# Fitting a nanobody to an AlpA family regulator

A tyrosine projecting from a helix marked this binding site, with small hydrophobic residues beside it and a positively charged stretch nearby. The target was an AlpA family transcriptional regulator from Pelomonas saccharophila, and the binder was a nanobody. All structures and binding effects here came from a predictive model, with nothing measured at the bench.

Target sequence: MARLLRIESVLAQTGQARTTHYECVAAGTMTSPIKIGPRASAWPDDEVDAIVKARIGGATDDDLRRLVTRLHAERKALAAQREASHAA

Starting nanobody: QVQLQESGGGLVQPGGSLRLSCAASGSKSSRSASGWYRQTPGNQRELVATILSTGSSRYADSLKGRFTISRENAENTVYLQMNSLKPEDTAIYYCKYWSFDDEDHFDEYWGQGTQVTVSS

The predicted pose of the binder on its target:
């Protein structure tokens, strides 16, 4: 099930303080948010879950950065699929 | 709206040094982070270093202590000091800026990039 989580829901799942969460986004160990409004951002729940599971499994910061890179690439694939549908 | 301008790239011999600068304009002061990424042709951008508005910094684990990120708060400028440069450091270096405040509000900005070439 795909859901978009606001920051408070993300923090409840990661167990991190708000500042720590944004440090992770900046350091590339959490994905960047998606804009859901002019002053609102959210994170896909499957991405948050994948990162939490990786940490439970003992992932290093480099492991997490590779995972985030892969998750961002998956976002681009979804966008390309949508554009291909419109072009057809 | 924040605009980022990188400078300091160029051609340098192996073993040389360069200092990259990233000046941010148009930003309203708040909680923020800055970082440097690099990209070679055919590859995704990779993180080099990040620094928070608090001064806390982090580096890619593969770095050997050759690169240092720093910031000048009064000028809203972030620097990347690159020492002992090697040919594999050749890449386009991008500045990134994150703005995050007390609200559920998060913005990201990228610079246009500056080329660093390490070659004899």
């Amino acid at each position: 099930m795909a859901r978009l989580l606001r920051i408070e829901s993300v923090l409840a799942q990661t167990g991190q303080a708000r500042t720590t969460h944004y440090e992770c986004v900046a350091a590339g160990t959490m994905t960047s948010p998606i804009k859901i409004g002019p002053r609102a951002s959210a994170w896909p729940d499957d991405e948050v879950d994948a990162i939490v599971k990786a940490r439970i499994g003992g992932a290093t910061d480099d492991d997490l950065r590779r995972l985030v890179t892969r998750l961002h690439a998956e976002r681009k694939a979804l966008a390309a699929q949508r554009e291909a549908s419109h072009a057809a | 709206q924040v605009q980022l301008q990188e400078s300091g790239g160029g051609l340098v011999q192996p073993g040389g040094s360069l200092r990259l600068s990233c000046a941010a304009s148009g930003s309203k002061s708040s909680r923020s982070a800055s970082g440097w990424y690099r990209q070679t042709p055919g590859n995704q951008r990779e993180l080099v270093a990040t620094i928070l508005s608090t001064g806390s910094s982090r580096y890619a684990d593969s770095l050997k202590g050759r690169f240092t990120i720093s910031r000048e708060n009064a000028e809203n400028t972030v620097y990347l000091q690159m020492n002992s440069l090697k040919p594999e450091d050749t890449a386009i270096y991008y500045c990134k800026y994150w703005s995050f405040d007390d609200e559920d509000h998060f913005d990201e900005y990228w610079g246009q990039g500056t080329q660093v070439t390490v070659s004899s």

Numbering is sequential along each chain, with no antibody scheme, and residues belong to the nanobody unless marked as the target's.

In the starting model, F100 and F106 of CDR3 both rested against that tyrosine, target Y22. Nearby, D104 and D107 paired with target R6 and K35, while CDR2 lay against target E23 and A26. Each mutant was built from and compared with the best design so far, called the parent.

## L52→K/W98→R/D101→Y

L52 in CDR2 leaned on target E23. In CDR3, W98 covered target A26 and D101 grazed target R39. The mutant was predicted to impair binding severely, and no reliable binding pose emerged. Putting positive charges at two hydrophobic contacts may have been too costly, although the three substitutions could not be separated.

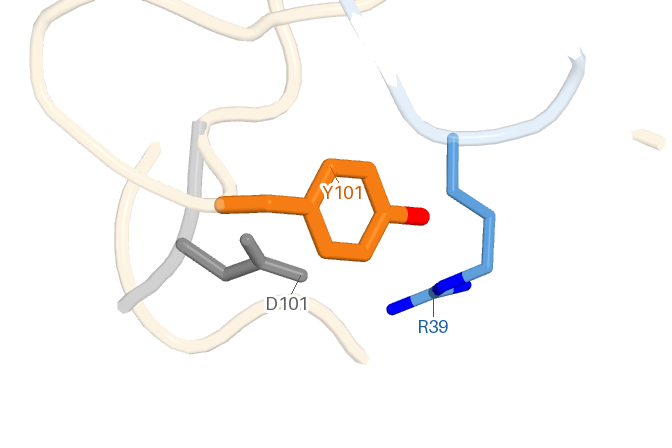
D101→Y overlaid on the parent's pose, with the old side chain gray, the new one orange and target R39 blue. These views use one predicted model apiece and draw its polar contacts as dashes; the text follows the consensus of the predictions, so the two can differ.

## H105→D/F106→Y

H105 lay against target R39. F106 nestled among target Y22, V25 and P33, with a backbone hydrogen bond to target K35. Predicted binding was essentially unchanged, so the parent stayed. D105 gained a salt bridge to target K35, and Y106 kept the ring's contacts while hydrogen bonding to target S32. The extra polar contacts may only have repaid the cost of shedding water.

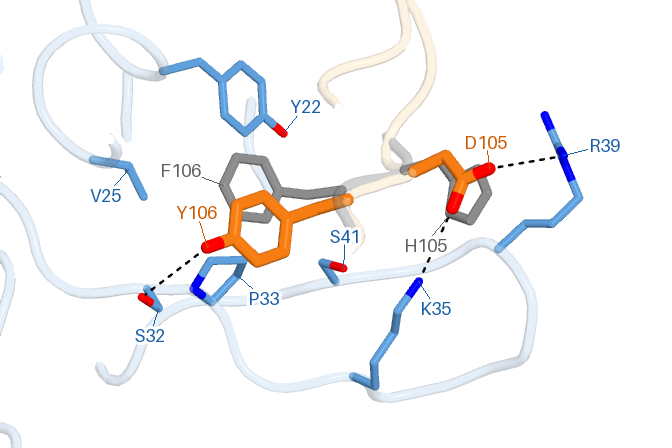
H105→D and F106→Y with target Y22, V25, S32, P33, K35 and R39.

## L52→F/F106→Y

L52 sat against target E23, and F106 occupied the patch of target Y22, V25 and P33. This pair was predicted to improve binding and became the parent. Both new rings kept those partners, and T50 gained a hydrogen bond to the backbone of target A26. Since Y106 had brought no net benefit alongside D105, the broader surface of F52 seemed the likelier contributor.

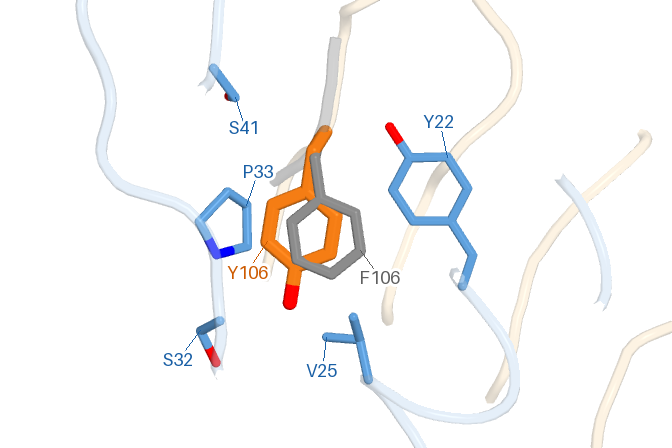
F106→Y among target Y22, V25, S32, P33 and S41.

## T50→N/F100→E

T50 in CDR2 touched target A26 and bonded to its backbone, while F100 met target Y22. The model predicted a large impairment of binding and could not place the mutant with confidence. A carboxylate was probably a poor replacement for a ring against tyrosine, though losing the threonine may also have mattered.

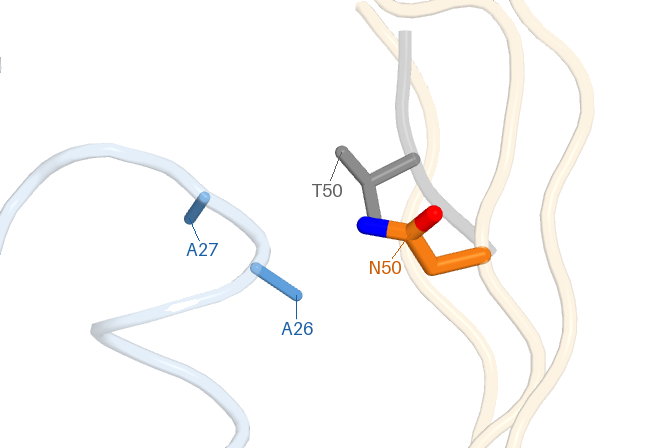
T50→N beside target A26 and A27.

## F52→R/E103→I/E108→D

F52 rested on target E23. In CDR3, E103 made a backbone hydrogen bond to target R18, and E108 bonded to target S32. Binding was predicted to be badly impaired, with no dependable pose to explain why. Arginine near a glutamate looked attractive on paper, but this was the second such collapse involving a positive charge at position 52.

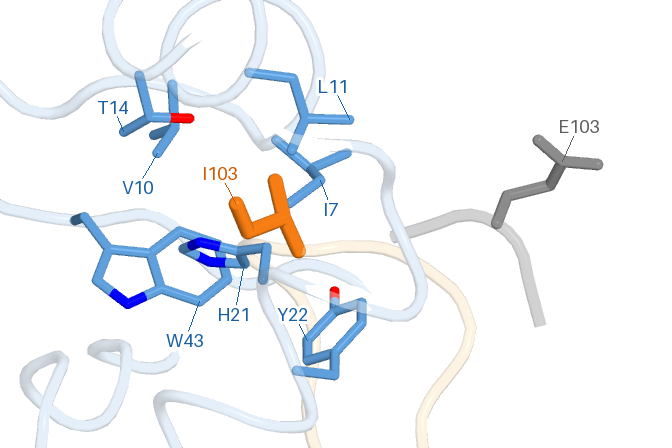
E103→I overlaid on the parent's pose, with target I7, V10, L11, H21, Y22 and W43.

## T50→F/F52→R/Y106→L

T50 and F52 contacted target A26 and E23, and Y106 covered target Y22, V25 and P33. Replacing all three was predicted to impair binding greatly, again leaving the pose uncertain. Crowding at 50, charge at 52 and the missing ring at 106 were all plausible causes.

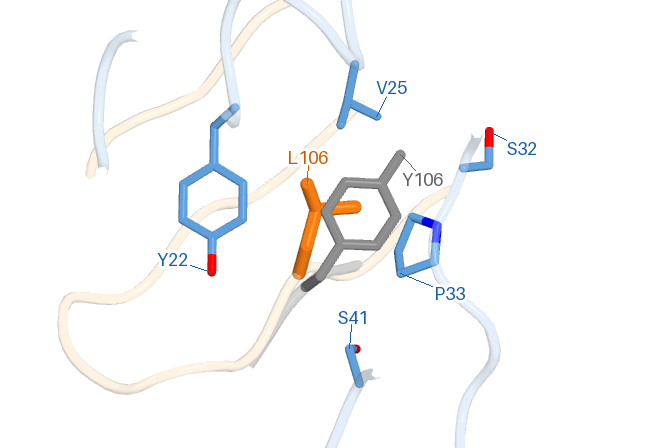
Y106→L with target Y22, V25, S32, P33 and S41.

## R58→Q/F100→S

In this parent, R58 of CDR2 touched target A27 and paired with target D61, but also sat near the like charge of target R65. F100 lay on target Y22. The substitutions were predicted to impair binding. Q58 hydrogen bonded to target R65 and S100 still reached target Y22, but D104 lost its salt bridge to target R6. Lost charge pairs and serine's smaller surface probably outweighed the relief from repulsion.

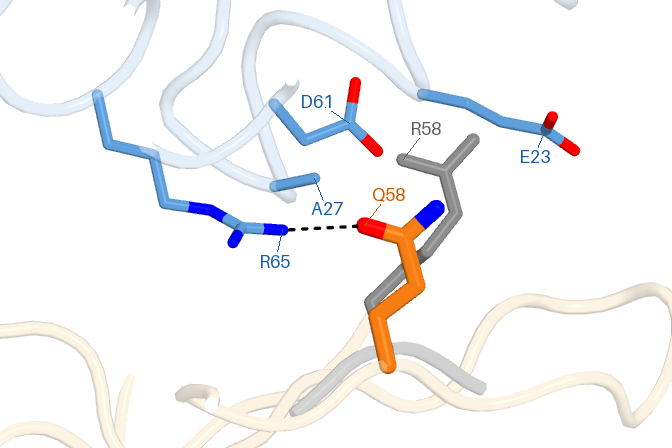
R58→Q near target E23, A27, D61 and R65.

## S56→K/W98→D/H105→D

S56 in CDR2 only brushed target E23, W98 covered target A26, and H105 hydrogen bonded to target R39. This mutant was predicted to improve binding greatly and took over as parent.

K56 formed a salt bridge with target E23, and D98 still touched target A26. D105 paired with target K35, lay against target R39 and bonded to target S41. Matching charges in two loops probably helped. D105 had already appeared in a neutral mutant, however, so it could not take the credit alone.

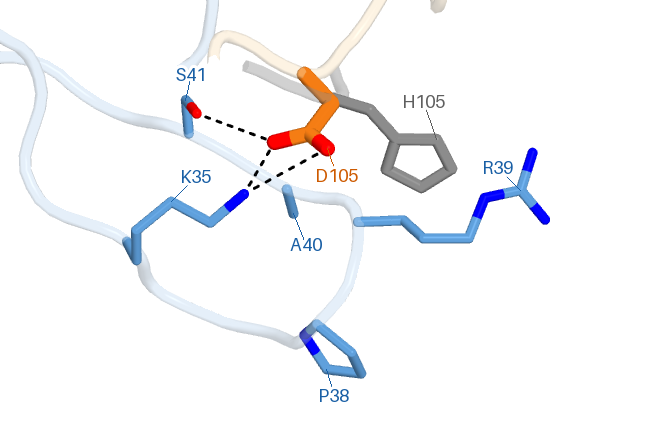
H105→D with target K35, P38, R39, A40 and S41.

## F100→Y/D102→W

F100 contacted target Y22, and D102 in CDR3 formed a salt bridge with target R39. The prediction for binding hardly moved, and the parent was retained. Y100 stayed against target Y22, whereas W102 found no consistent partner. Either the salt bridge was dispensable or the tyrosine offset its loss.

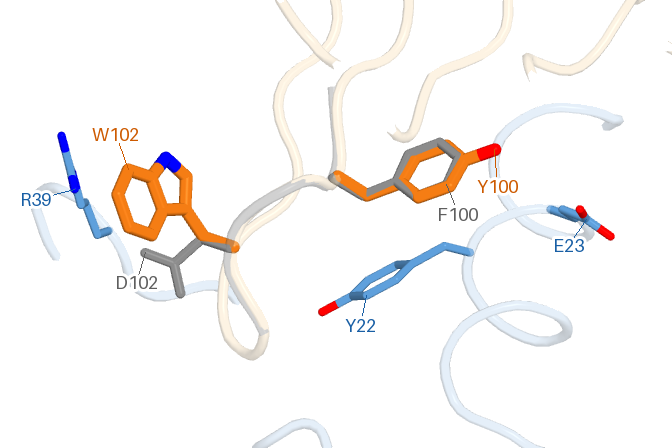
F100→Y and D102→W with target Y22, E23 and R39.

## D98→P/D107→N

D98 touched target A26, while D107 paired with target K35. Together the substitutions were predicted to impair binding sharply. P98 kept its neighbour, but N107 offered target K35 only a hydrogen bond, and framework residues Q44 and L47 lost contact with target T69 and R65. Proline may have distorted the base of CDR3 while the neutral amide weakened its attraction to the lysine.

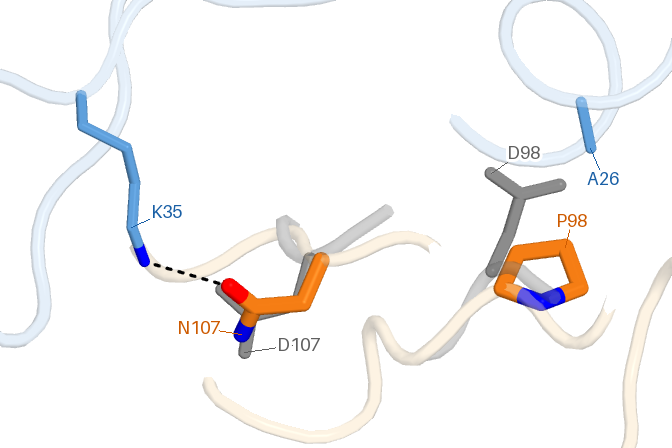
D98→P and D107→N with target A26 and K35.

## E103→Q/D105→Y

E103 made backbone hydrogen bonds to target R18 and Y22, and D105 engaged target K35, R39 and S41. The model predicted impaired binding. Q103 preserved the glutamate's contacts. Y105 spread over target K35, R39 and A40 and hydrogen bonded to the lysine, but the salt bridge and the bond to target S41 were gone. This suggested that a compact acid suited that basic stretch better than added bulk.

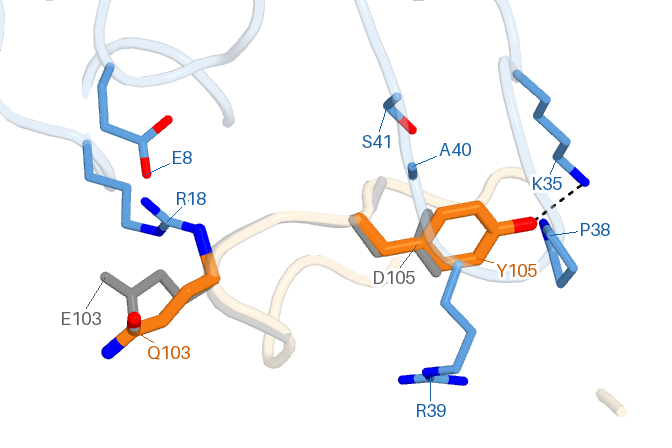
E103→Q and D105→Y with target R18, K35, R39, A40 and S41.

## R31→K/D104→N/Y106→F

R31 in CDR1 hydrogen bonded to target T19, and D104 paired backbone to backbone with target S41. Y106 filled its usual patch and bonded to the backbone of target A26. Predicted binding stayed about level, leaving the parent in place. K31 scarcely reached target T19, N104 kept the backbone pairing, and F106 kept the ring contacts. The ring at 106 appeared to matter more than its hydroxyl.

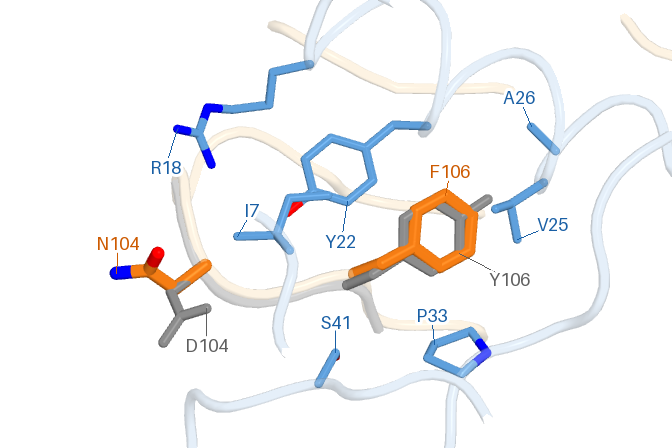
D104→N and Y106→F with target I7, R18, Y22, V25, A26, P33 and S41.

## F52→L/Y106→F

F52 lay on target E23, and Y106 on target Y22, V25 and P33. Restoring both starting residues was predicted to impair binding. Those contacts survived, but positions 50 and 106 lost their hydrogen bonds to target A26, and K56 lost its salt bridge to target E23. Because F106 had just been tolerated, the result again pointed toward a preference for phenylalanine at 52.

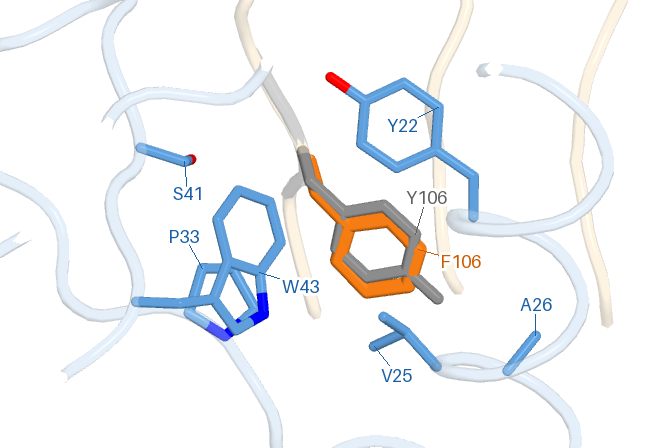
Y106→F among target Y22, V25, A26, P33, S41 and W43.

## K96→R/F100→Y

K96, at the start of CDR3, made only glancing contact with target V25 and S32, while F100 rested on target Y22. Binding was predicted to improve, and both substitutions were carried forward. R96 hydrogen bonded to the backbone of target V25, framework Y37 gained a bond to the backbone of target G28, and Y100 stayed on target Y22. Arginine's longer reach offered a likely explanation, though the tyrosine may have contributed.

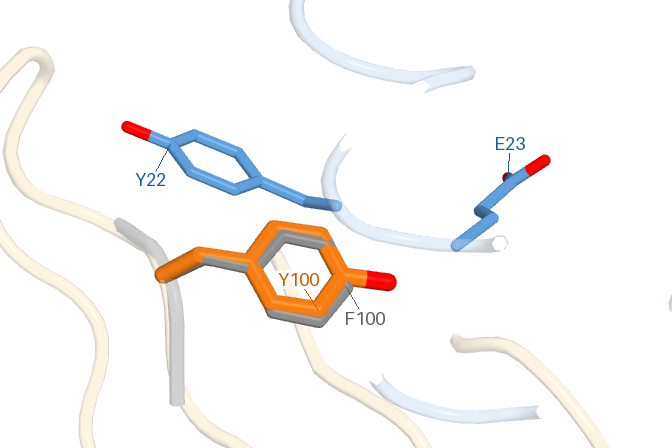
F100→Y beside target Y22 and E23.

## R31→P/Y100→F

R31 now only skimmed target T19, and Y100 met target Y22. This mutant was predicted to impair binding. P31 had no stable partner, and although F100 kept its contact, CDR3 lost hydrogen bonds to target Y22, A26 and S41 while gaining others to target R18 and K35. Either the rigid proline or the missing hydroxyl could have shifted the loop.

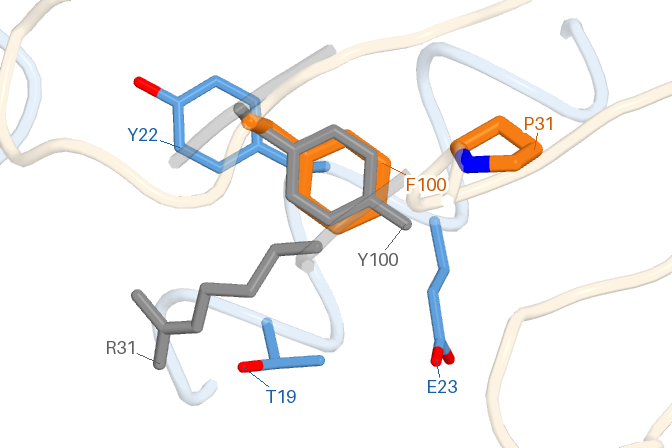
R31→P and Y100→F with target T19, Y22 and E23.

## K56→R/R96→K/Y100→R

K56 lay at the edge of contact with target E23 in this parent, R96 bonded to the backbone of target V25, and Y100 leaned on target Y22. A large impairment of binding was predicted. R56 made a salt bridge to target E23, but K96 lost the backbone bond and R100 came close to target R18. Repulsion between those two arginines probably compounded the loss of the ring.

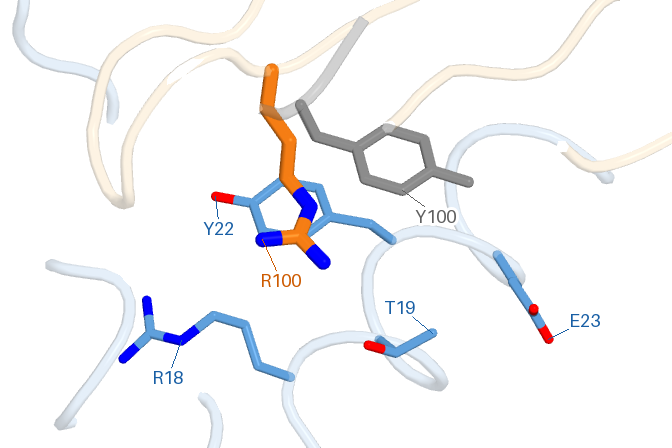
Y100→R with target R18, T19, Y22 and E23.

## R96→K/D105→L/D107→E

R96 held the backbone of target V25, and both aspartates formed salt bridges with target K35. The changes were predicted to impair binding. K96 lost the hydrogen bond, L105 merely rested on target R39 and A40, and E107 hardly met target K35. Glutamate kept the charge without keeping the salt bridge, so side-chain length may have mattered too.

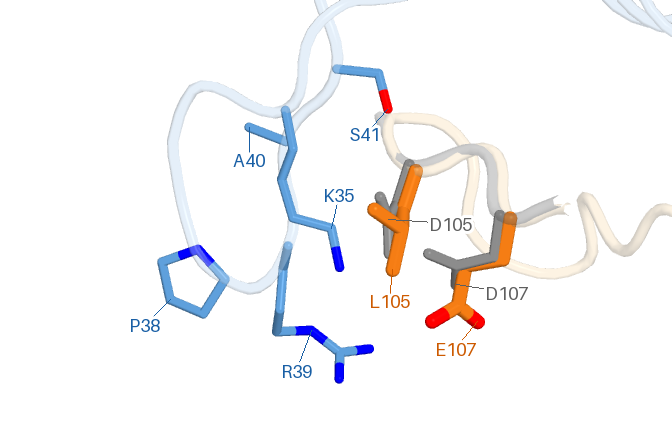
D105→L and D107→E with target K35, P38, R39, A40 and S41.

## Y100→T/E103→Y

Y100 sat on target Y22, while E103 lay against target R18 and made backbone hydrogen bonds to both of those target residues. The pair was predicted to impair binding. T100 still touched target Y22, but Y103 lost the glutamate's contacts and only grazed target R39, whose salt bridge passed from D102 to D101. The loop had apparently settled into a less favorable arrangement.

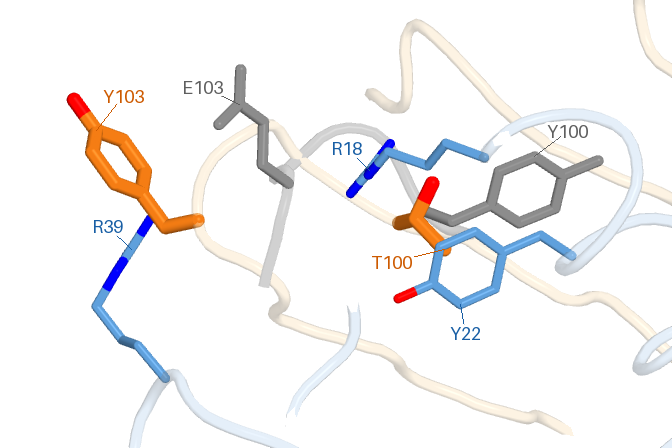
Y100→T and E103→Y with target R18, Y22 and R39, the parent overlaid on the mutant's pose.

## The final design and what the target preferred

The best design was the K96→R/F100→Y mutant. Relative to the start it carried L52→F/S56→K/K96→R/W98→D/F100→Y/H105→D/F106→Y, a combination predicted to improve binding greatly, with a confidently modelled interface.

Final nanobody: QVQLQESGGGLVQPGGSLRLSCAASGSKSSRSASGWYRQTPGNQRELVATIFSTGKSRYADSLKGRFTISRENAENTVYLQMNSLKPEDTAIYYCRYDSYDDEDDYDEYWGQGTQVTVSS

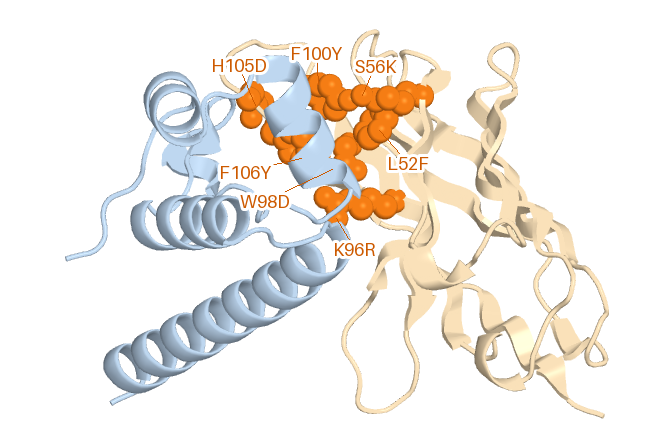
The final complex, with the target pale blue, the nanobody pale orange and side chains that differ from the start as orange spheres.

CDR3 carried most of the interface, supported by CDR2 and framework residues Y37, Q44 and L47. Since every mutant combined substitutions, preferences at single positions remained inferences.

The predictions favored aromatic rings at 100 and 106, against target Y22 and, for 106, target V25 and P33, plus phenylalanine at 52 against target E23. They also favored short acids at 105 and 107 for target K35, arginine at 96 for the backbone of target V25, and a loop shape that preserved the backbone bonds of 103 and 104. Lysine at 56 and aspartate at 98 belonged to the largest gain, although the lysine's salt bridge did not persist.

The predictions disfavored mutants that put a positive charge at 52 or 98, removed the ring at 100 or 106, enlarged T50, placed proline at 31 or 98, or put a bulky hydrophobic residue at 103 or 105. Overall, they favored a binder that laid rings against the target's helix and offered compact acids to the basic stretch beside it.